Mutating an antibody Fv against a YbgA family protein

Target, a YbgA family protein from Clostridium thailandense: MIDKAERKRIEEEWAKYKYCIMERSYKFYKEISKSLSHSNISYEQFIGQINQFMSIKTDKSQILNTIYHVWGYFKKIASEEEKKQVLILINKYKNNQCSEREIKTLLYQYALKYNVTYLINSYYFNK

Starting Fv (heavy chain H: and light chain L:, each numbered sequentially): VH: QVQLVQSGAELKKPGASVKLSCKASGYIFTDNSISWVKQATGQGLEWIGEIDPENGKTYYNEKFKGRATLTADKSTSTAYMELRSLRSEDSAVYFCARNTDDDEFDIWGTGTTVTVSS VL: DIQMTQSPSSLSASVGDRVTITCKASDHIGPILAWYQQKPGQAPRLLISGVSDLETGVPSRFSGSGTGKDYTLTISSLQPEDFATYYCQQSFMSPLTFGGGTKVEIK

Modelled complex:
Amino acid sequence: MIDKAERKRIEEEWAKYKYCIMERSYKFYKEISKSLSHSNISYEQFIGQINQFMSIKTDKSQILNTIYHVWGYFKKIASEEEKKQVLILINKYKNNQCSEREIKTLLYQYALKYNVTYLINSYYFNK
Amino acid sequence: QVQLVQSGAELKKPGASVKLSCKASGYIFTDNSISWVKQATGQGLEWIGEIDPENGKTYYNEKFKGRATLTADKSTSTAYMELRSLRSEDSAVYFCARNTDDDEFDIWGTGTTVTVSS
Amino acid sequence: DIQMTQSPSSLSASVGDRVTITCKASDHIGPILAWYQQKPGQAPRLLISGVSDLETGVPSRFSGSGTGKDYTLTISSLQPEDFATYYCQQSFMSPLTFGGGTKVEIK
């Protein structure tokens, strides 16, 4: 049984990894989220799972799924121009006319602009 | 069990105000936003807005901005919607609903019927 | 605002029939789309989240699919308790918007 401090450490680290995992497998994202709600795993077991799943390659459909979920942080506060811009980049990405990096750069700029600290601290934006 | 229990039916005159309540139980009230949804008789569903009970932040459908006011009371786990300057087209059932992280609605309140008639 | 157009607006069907309801978005909305069931005098009930994920307690005869602008709810073998109105809902853009509904009636 893990103590309160170890559980908090796991939850904080999961918050940083969750979109990295989501863009590799939405299924594994859901499995880890469910497993953590039971509070049964140690930090070492958790990191072991993360390392395993981080080795899975991303693909276009998982990348798009994750972009749509991350956009959710902004959909209620974004300006009409920002909504238009994100739609343009998503459509370009679908048509192989821009990279995932270009979309992530835009989303990170929104995270900074709107001070969305959850996203600013996410490993999703790391290179 | 997770529940949203709403206040009883309201009969109002045009120009009046109404304040509807939505009491949550069975989960941590501050973990999820609460949305309000209008359904006029025999009509579809229309999102009014939402409130984050943790910090009091609200977001409104522009159609209702200026007439609807959403509030929440953490101490009683109760969300409120006040609708001002009532008109006959405001006659509807009003639901509260719990947002998931993806802004889908996994728990719905019982609904409150508001009737506006002269 | 993103408009969600459901078709048909109503249909009559018999127990055991396969029923298909479509929902078309006015712009691309991606993979975050919900389906709700509503019976007369009741609140809506979430059936499907994320286009295709069945909610707990929802029978496996319900399924969802779709991408881009076009989404489908399917009931593989209609049961008596499935006679209701069904709504789709997008959550890609604010304001959140619902389809106009599809009423499934007994034939």
């Amino acid at each position: 049984m893990i103590d309160k401090a170890e559980r908090k450490r796991i939850e904080e680290e999961w918050a940083k990894y969750k979109y990295c995992i989501m863009e590799r497998s939405y299924k594994f994202y859901k499995e880890i989220s469910k497993s953590l709600s039971h509070s049964n795993i140690s930090y070492e077991q958790f990191i072991g799972q993360i390392n395993q799943f981080m080795s899975i390659k991303t693909d276009k459909s998982q990348i798009l799924n994750t972009i749509y979920h991350v956009w959710g942080y902004f959909k209620k506060i974004a300006s009409e121009e920002e909504k238009k811009q994100v739609l343009i980049l998503i459509n370009k990405y679908k048509n192989n006319q821009c990279s995932e990096r270009e979309i992530k750069t835009l989303l990170y700029q929104y995270a900074l602009k709107y001070n969305v600290t959850y996203l600013i601290n996410s490993y999703y934006f790391n290179k | 069990q997770v529940q949203l229990v709403q206040s009883g039916a309201e009969l109002k005159k045009p120009g009046a105000s109404v304040k509807l309540s939505c009491k949550a139980s069975g989960y941590i009230f501050t973990d999820n936003s609460i949305s309000w949804v209008k359904q006029a008789t025999g009509q579809g569903l229309e999102w009014i807005g939402e409130i984050d009970p943790e910090n009091g932040k609200t977001y409104y459908n522009e159609k209702f901005k200026g007439r609807a006011t959403l509030t929440a009371d953490k101490s009683t786990s109760t969300a409120y919607m006040e609708l001002r300057s009532l008109r006959s087209e405001d006659s509807a059932v009003y639901f509260c609903a719990r947002n998931t992280d993806d802004d889908e609605f996994d728990i719905w309140g019982t609904g409150t019927t508001v009737t506006v008639s002269s | 605002d993103i408009q969600m157009t459901q078709s048909p607006s109503s249909l009559s069907a018999s127990v055991g029939d396969r029923v298909t309801i479509t929902c078309k978005a006015s712009d691309h909305i991606g993979p975050i789309l919900a389906w709700y069931q509503q019976k007369p005098g009741q609140a809506p009930r979430l059936l499907i989240s994320g286009v295709s994920d069945l909610e707990t307690g929802v029978p496996s005869r319900f399924s969802g699919s779709g991408t881009g602008k076009d989404y489908t709810l399917t009931i593989s073998s209609l049961q008596p308790e499935d006679f209701a109105t069904y709504y789709c809902q997008q959550s890609f853009m604010s304001p959140l918007t619902f389809g106009g509904g599809t009423k499934v009636e007994i034939k």

All structures and outcomes described here come from computation, and none from experiment.

1. H:D102, in CDR-H3, forms a hydrogen bond with target H69. How would H:D102I change the binder's engagement with the target? Prediction: It greatly weakens engagement, so the starting design remains the current lead. Isoleucine rests against H69, but its hydrocarbon side chain cannot form a hydrogen bond. Nonpolar contact seems a poor substitute for a polar partner beside this histidine.

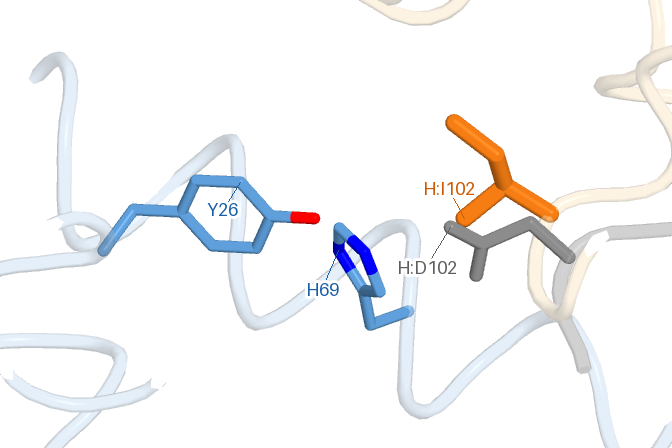
H:D102I beside target Y26 and H69, with the old side chain in gray, the new one in orange and target residues in blue. The close-ups each come from a single predicted structure, whose polar contacts are dashed; the text counts only contacts that most of the models share.

2. H:E50, in CDR-H2, lies against target K76 and forms a salt bridge with it. How does H:E50D alter the way the binder recognises the target? Prediction: Recognition improves, and this candidate becomes the current lead. Aspartate keeps the salt bridge without the close packing, while L:F92 loses contact with target I90. The shorter acid may pair with the lysine with less crowding.

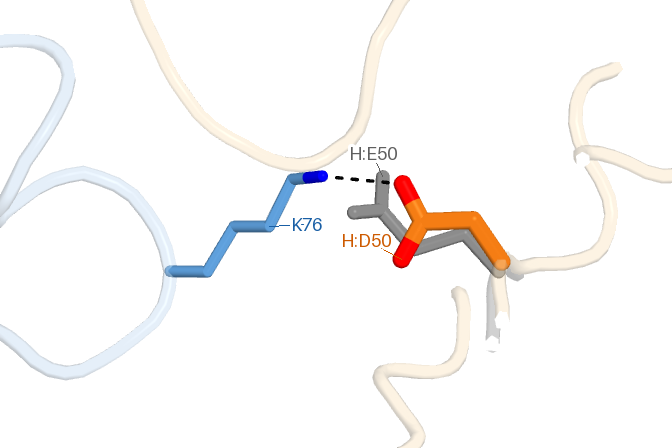
H:E50D beside target K76.

3. L:I29, in CDR-L1, only grazes target Y68. Does L:I29W strengthen how the binder holds onto the target? Prediction: No, binding gets weaker than in the current lead. Tryptophan reaches target K94, but the added contact brings no net benefit. Isoleucine probably supports the shape of its own loop, a job the large ring may do less well.

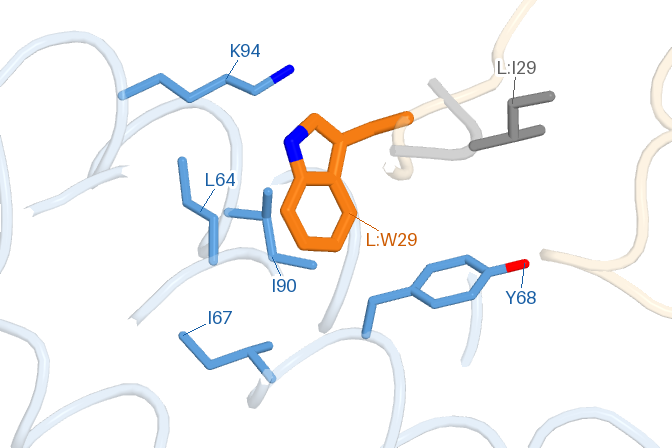
L:I29W with target L64, I67, Y68, I90 and K94.

4. L:P31, in CDR-L1, sits against N65 and Y68 on a target helix. In which direction does L:P31L push binding? Prediction: Downward, so proline stays. Leucine makes only glancing contact with those residues, and neighbouring L:I32 comes away from target H69. Proline restricts the backbone, which may keep this stretch of loop seated on the helix.

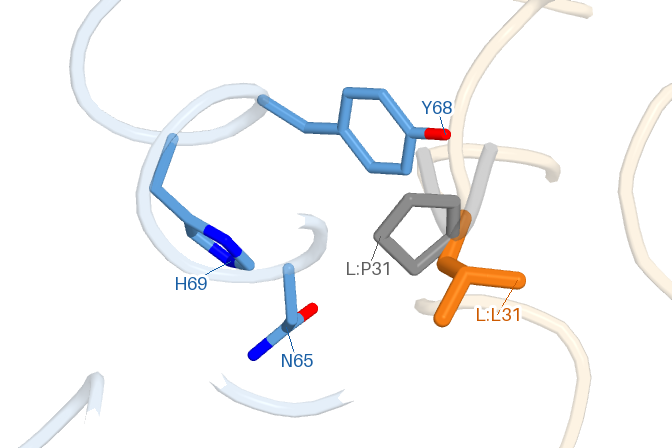
L:P31L with target N65, Y68 and H69.

5. L:S94, in CDR-L3, contacts target K76 and makes a backbone hydrogen bond with target K83. What happens to affinity when L:S94Y is introduced? Prediction: Affinity falls sharply, and the current lead stands. Tyrosine lies along target K75 and K76 and hydrogen-bonds to K76, but the K83 bond disappears and H:Y59 loses target I77. The bulky ring probably displaces interactions worth more than those it adds.

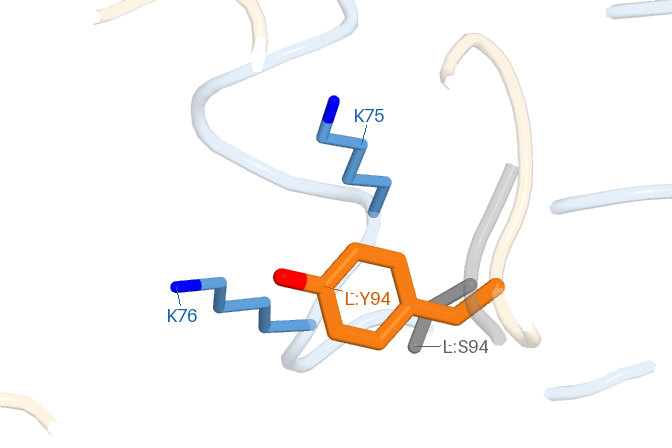
L:S94Y beside target K75 and K76.

6. L:I32, in CDR-L1, nestles against target Y68 and H69. How would L:I32Y change engagement with the target? Prediction: It weakens engagement and is not kept. Tyrosine touches the same residues, while elsewhere L:D1 ends up near the like-charged target E80. That repulsion or an awkward fit of the rigid ring could contribute, though the local contacts do not settle the cause.

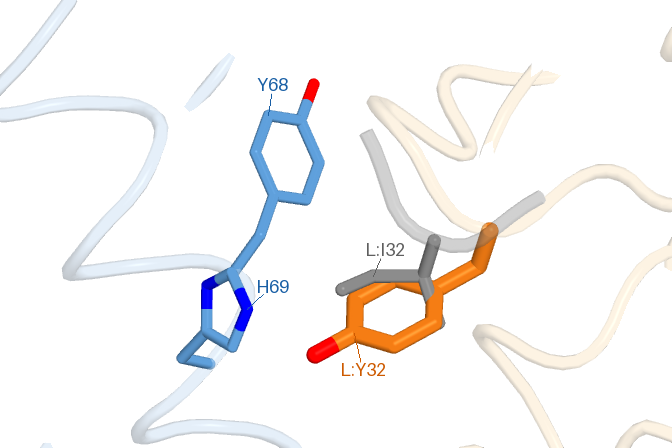
L:I32Y beside target Y68 and H69.

7. In the current lead, L:I29 still just brushes target Y68. How does L:I29K alter recognition of the target? Prediction: Recognition worsens, so isoleucine stays. Lysine gains a backbone hydrogen bond with Y68, L:H28 settles against Y68, and L:F92 regains target I90. These gains do not explain the decline. As with tryptophan, the cost may lie in losing isoleucine's support for the loop.

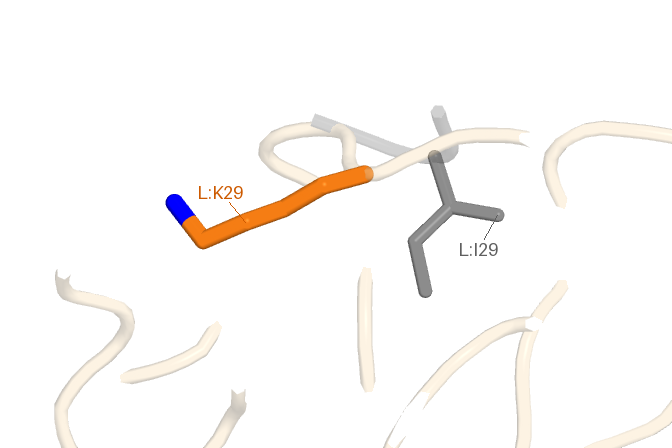
L:I29K, with the old binder laid onto the new pose and no target residue near enough to draw.

8. L:I32 continues to rest on target Y68 and H69. Does L:I32M strengthen the binder's hold? Prediction: Yes, it strengthens binding, and the current lead becomes H:E50D+L:I32M. Methionine has the same partners, so any advantage is probably one of fit. Its flexible, unbranched side chain may follow these rings more closely than branched isoleucine or rigid tyrosine can.

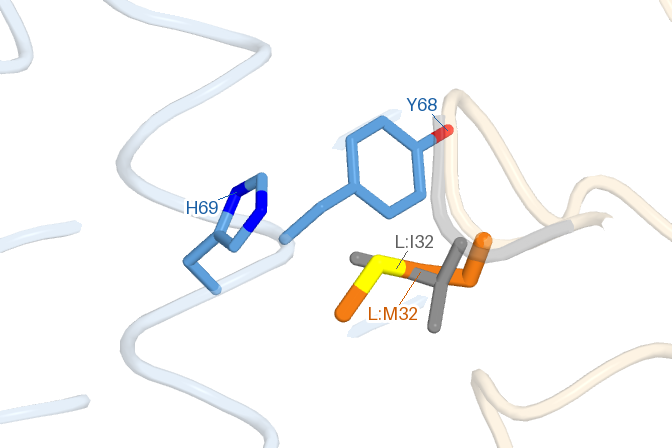
L:I32M beside target Y68 and H69.

9. L:F92, in CDR-L3, fits against target Y68, W71 and L87 and makes a backbone hydrogen bond with W71. In which direction does L:F92I push binding? Prediction: Steeply downward, so phenylalanine is retained. Isoleucine preserves the hydrogen bond and the contacts with Y68 and W71, but neither it nor L:N27's precursor, L:D27, now rests on L87. This hydrophobic patch appears to need the reach and broad face of the aromatic ring.

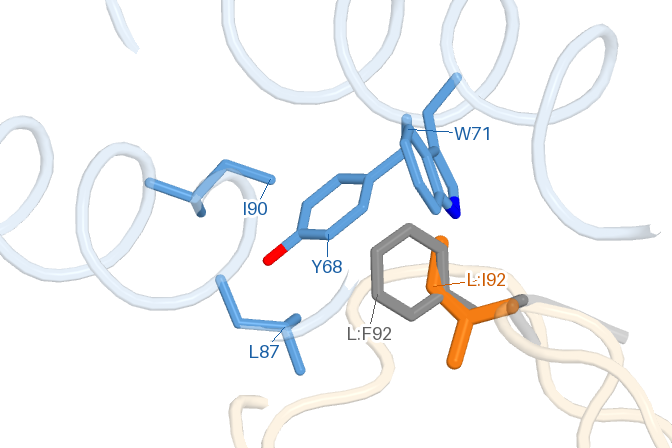
L:F92I among target Y68, W71, L87 and I90.

10. L:S94 still touches target K76 and has its backbone hydrogen bond with target K83. What happens to affinity when L:S94L is introduced? Prediction: Affinity falls, and the current lead is unchanged. Leucine maintains contact with K76 but loses the K83 bond, as tyrosine does. A small residue here probably lets the backbone approach K83.

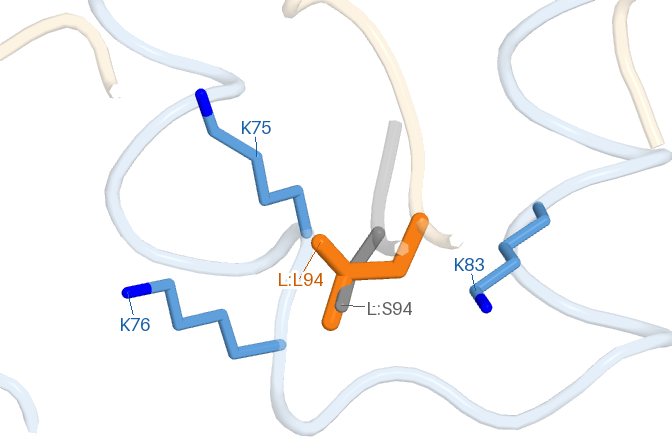
L:S94L with target K75, K76 and K83.

11. L:G30, in CDR-L1, makes only faint contact with target Y68. How would L:G30K change the binder's engagement? Prediction: It greatly weakens engagement, so glycine stays. Lysine also just skims Y68, leaving the drop unexplained by contacts. The loop may need glycine's backbone freedom, or a positive charge may be unwelcome near this lysine-rich site.

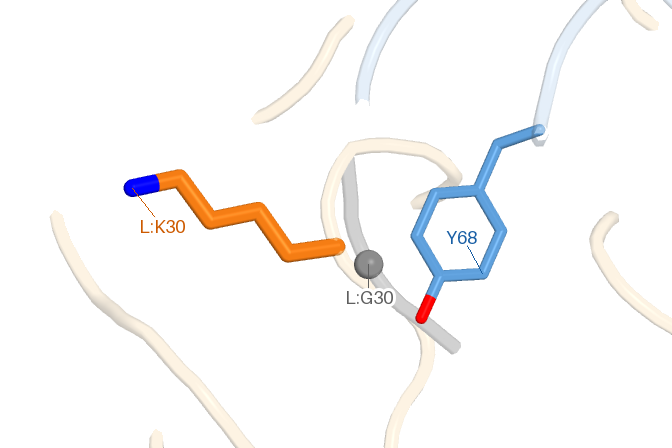
L:G30K beside target Y68.

12. H:D103, in CDR-H3, leans on target K75 and forms salt bridges with K75 and K76. How does H:D103E alter recognition? Prediction: Recognition worsens, and aspartate is kept. Glutamate preserves the salt bridges and adds packing against K76. Since the charge is the same, the extra length may give poorer geometry, echoing the preference for aspartate at H:50.

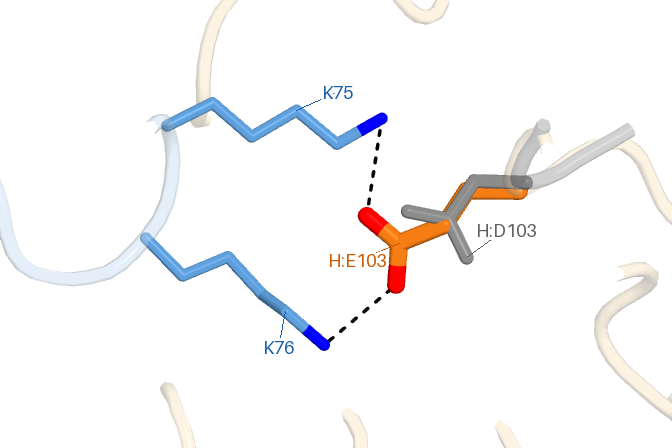
H:D103E beside target K75 and K76.

13. With L:M32 now next to it, L:P31 rests against target Y68. Does L:P31L strengthen the binder's hold in this setting? Prediction: No, binding gets much weaker than in the current lead, which stands. Leucine loses Y68 and scarcely reaches target N65. The decline in both backgrounds supports the idea that proline shapes the loop to suit the helix.

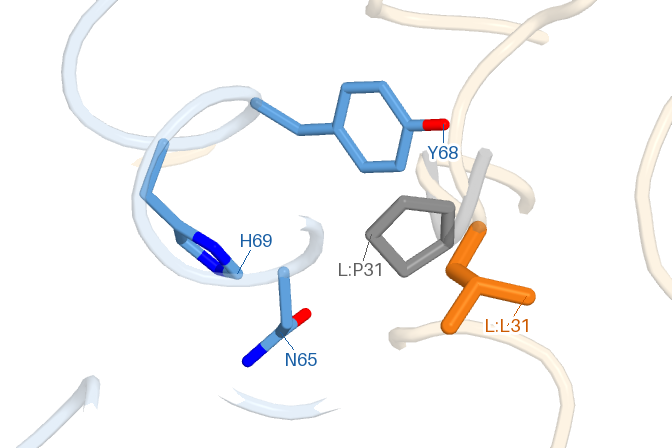
L:P31L near target N65, Y68 and H69.

14. L:S91, in CDR-L3, makes a backbone hydrogen bond with target K75. In which direction does L:S91E push binding? Prediction: Downward, so serine remains. Glutamate keeps the backbone bond but forms no salt bridge with the lysine. A larger, charged side chain without a partner may be costly to accommodate here.

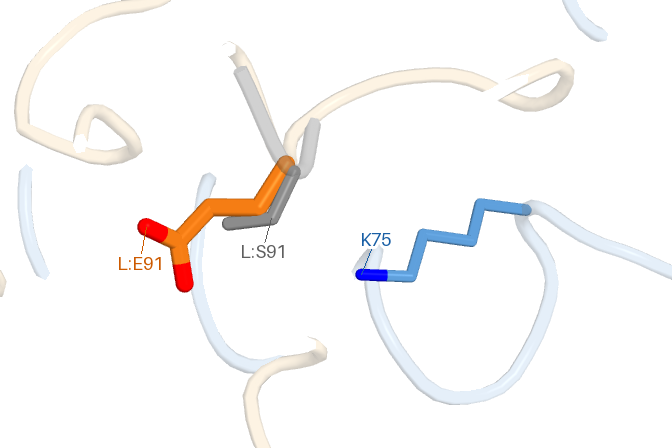
L:S91E beside target K75.

15. L:D53, in CDR-L2, forms a salt bridge with target K30. What happens to affinity when L:D53N is introduced? Prediction: Affinity holds roughly steady, and the mutation is not carried forward. Neutral asparagine gives up the bridge and has no lasting contact with the target. The bridge apparently contributes little, perhaps because water competes for these charges.

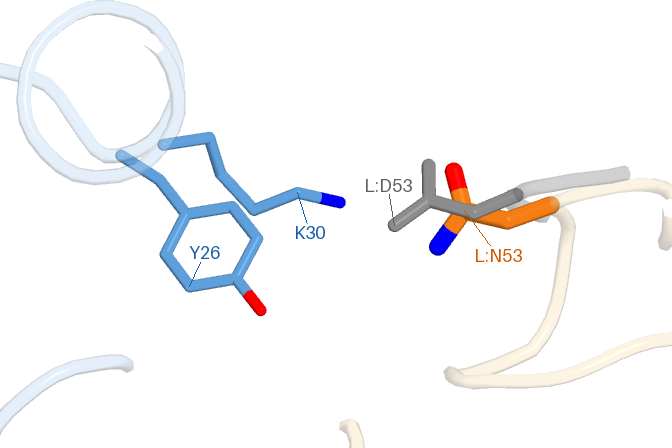
L:D53N with target Y26 and K30.

16. L:D27, in CDR-L1, lies against target L87. How would L:D27N change engagement with the target? Prediction: It strengthens engagement and joins the current lead. Asparagine keeps the L87 contact. Next door, L:H28 gives up a hydrogen bond with target K94, settles against target Y68, and hydrogen-bonds to Y68 and the backbone of L87. A neutral amide probably suits the nonpolar leucine better than a charge does, and may help the histidine reposition.

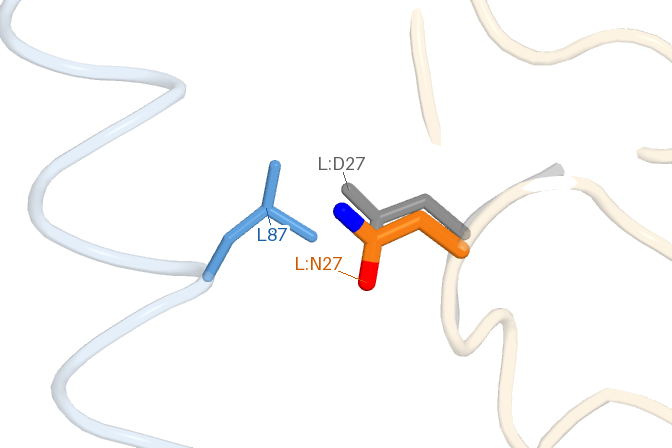
L:D27N beside target L87.

The best design overall is H:E50D+L:I32M+L:D27N. It is predicted to bind far better than the starting Fv, and its interface is modelled with confidence.

Final sequence: VH: QVQLVQSGAELKKPGASVKLSCKASGYIFTDNSISWVKQATGQGLEWIGDIDPENGKTYYNEKFKGRATLTADKSTSTAYMELRSLRSEDSAVYFCARNTDDDEFDIWGTGTTVTVSS VL: DIQMTQSPSSLSASVGDRVTITCKASNHIGPMLAWYQQKPGQAPRLLISGVSDLETGVPSRFSGSGTGKDYTLTISSLQPEDFATYYCQQSFMSPLTFGGGTKVEIK

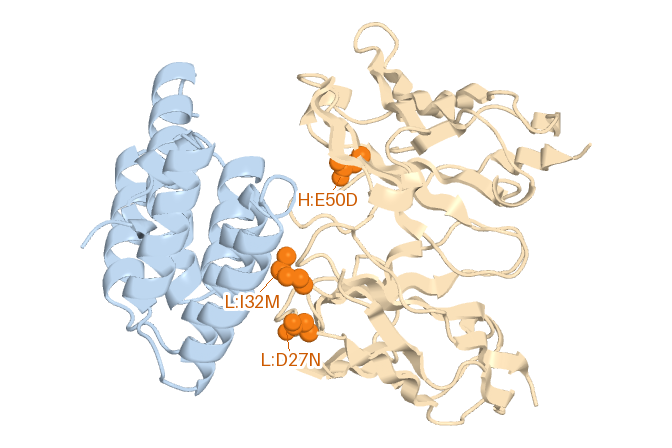
The whole final complex, with the target in pale blue, the binder in pale orange and side chains that differ from the start as orange spheres.

The predictions favor short acids facing the target loop that carries K75 and K76. Aspartate does better than glutamate at both H:50 and H:103, while H:Y59 lies against target K76 and I77. At H:102, aspartate is strongly preferred to isoleucine, although it is not among the final contacts. The salt bridge from L:D53 to target K30 appears dispensable.

On the target's helices, the predictions favor aromatic L:F92 against Y68, W71, L87 and I90, with L:M93 alongside, and flexible, nonpolar L:M32 against Y68 and H69. Neutral L:N27 suits target L87, with L:H28 supplying hydrogen bonds nearby.

They also favor keeping the residues that probably shape the light-chain loops: L:I29, L:G30, L:P31 and the small, backbone-bonded L:S91 and L:S94. Avoid extra bulk or charge at these positions, a smaller aliphatic residue at L:92 and tyrosine at L:32. Against this target, an added contact does not by itself mean stronger predicted binding.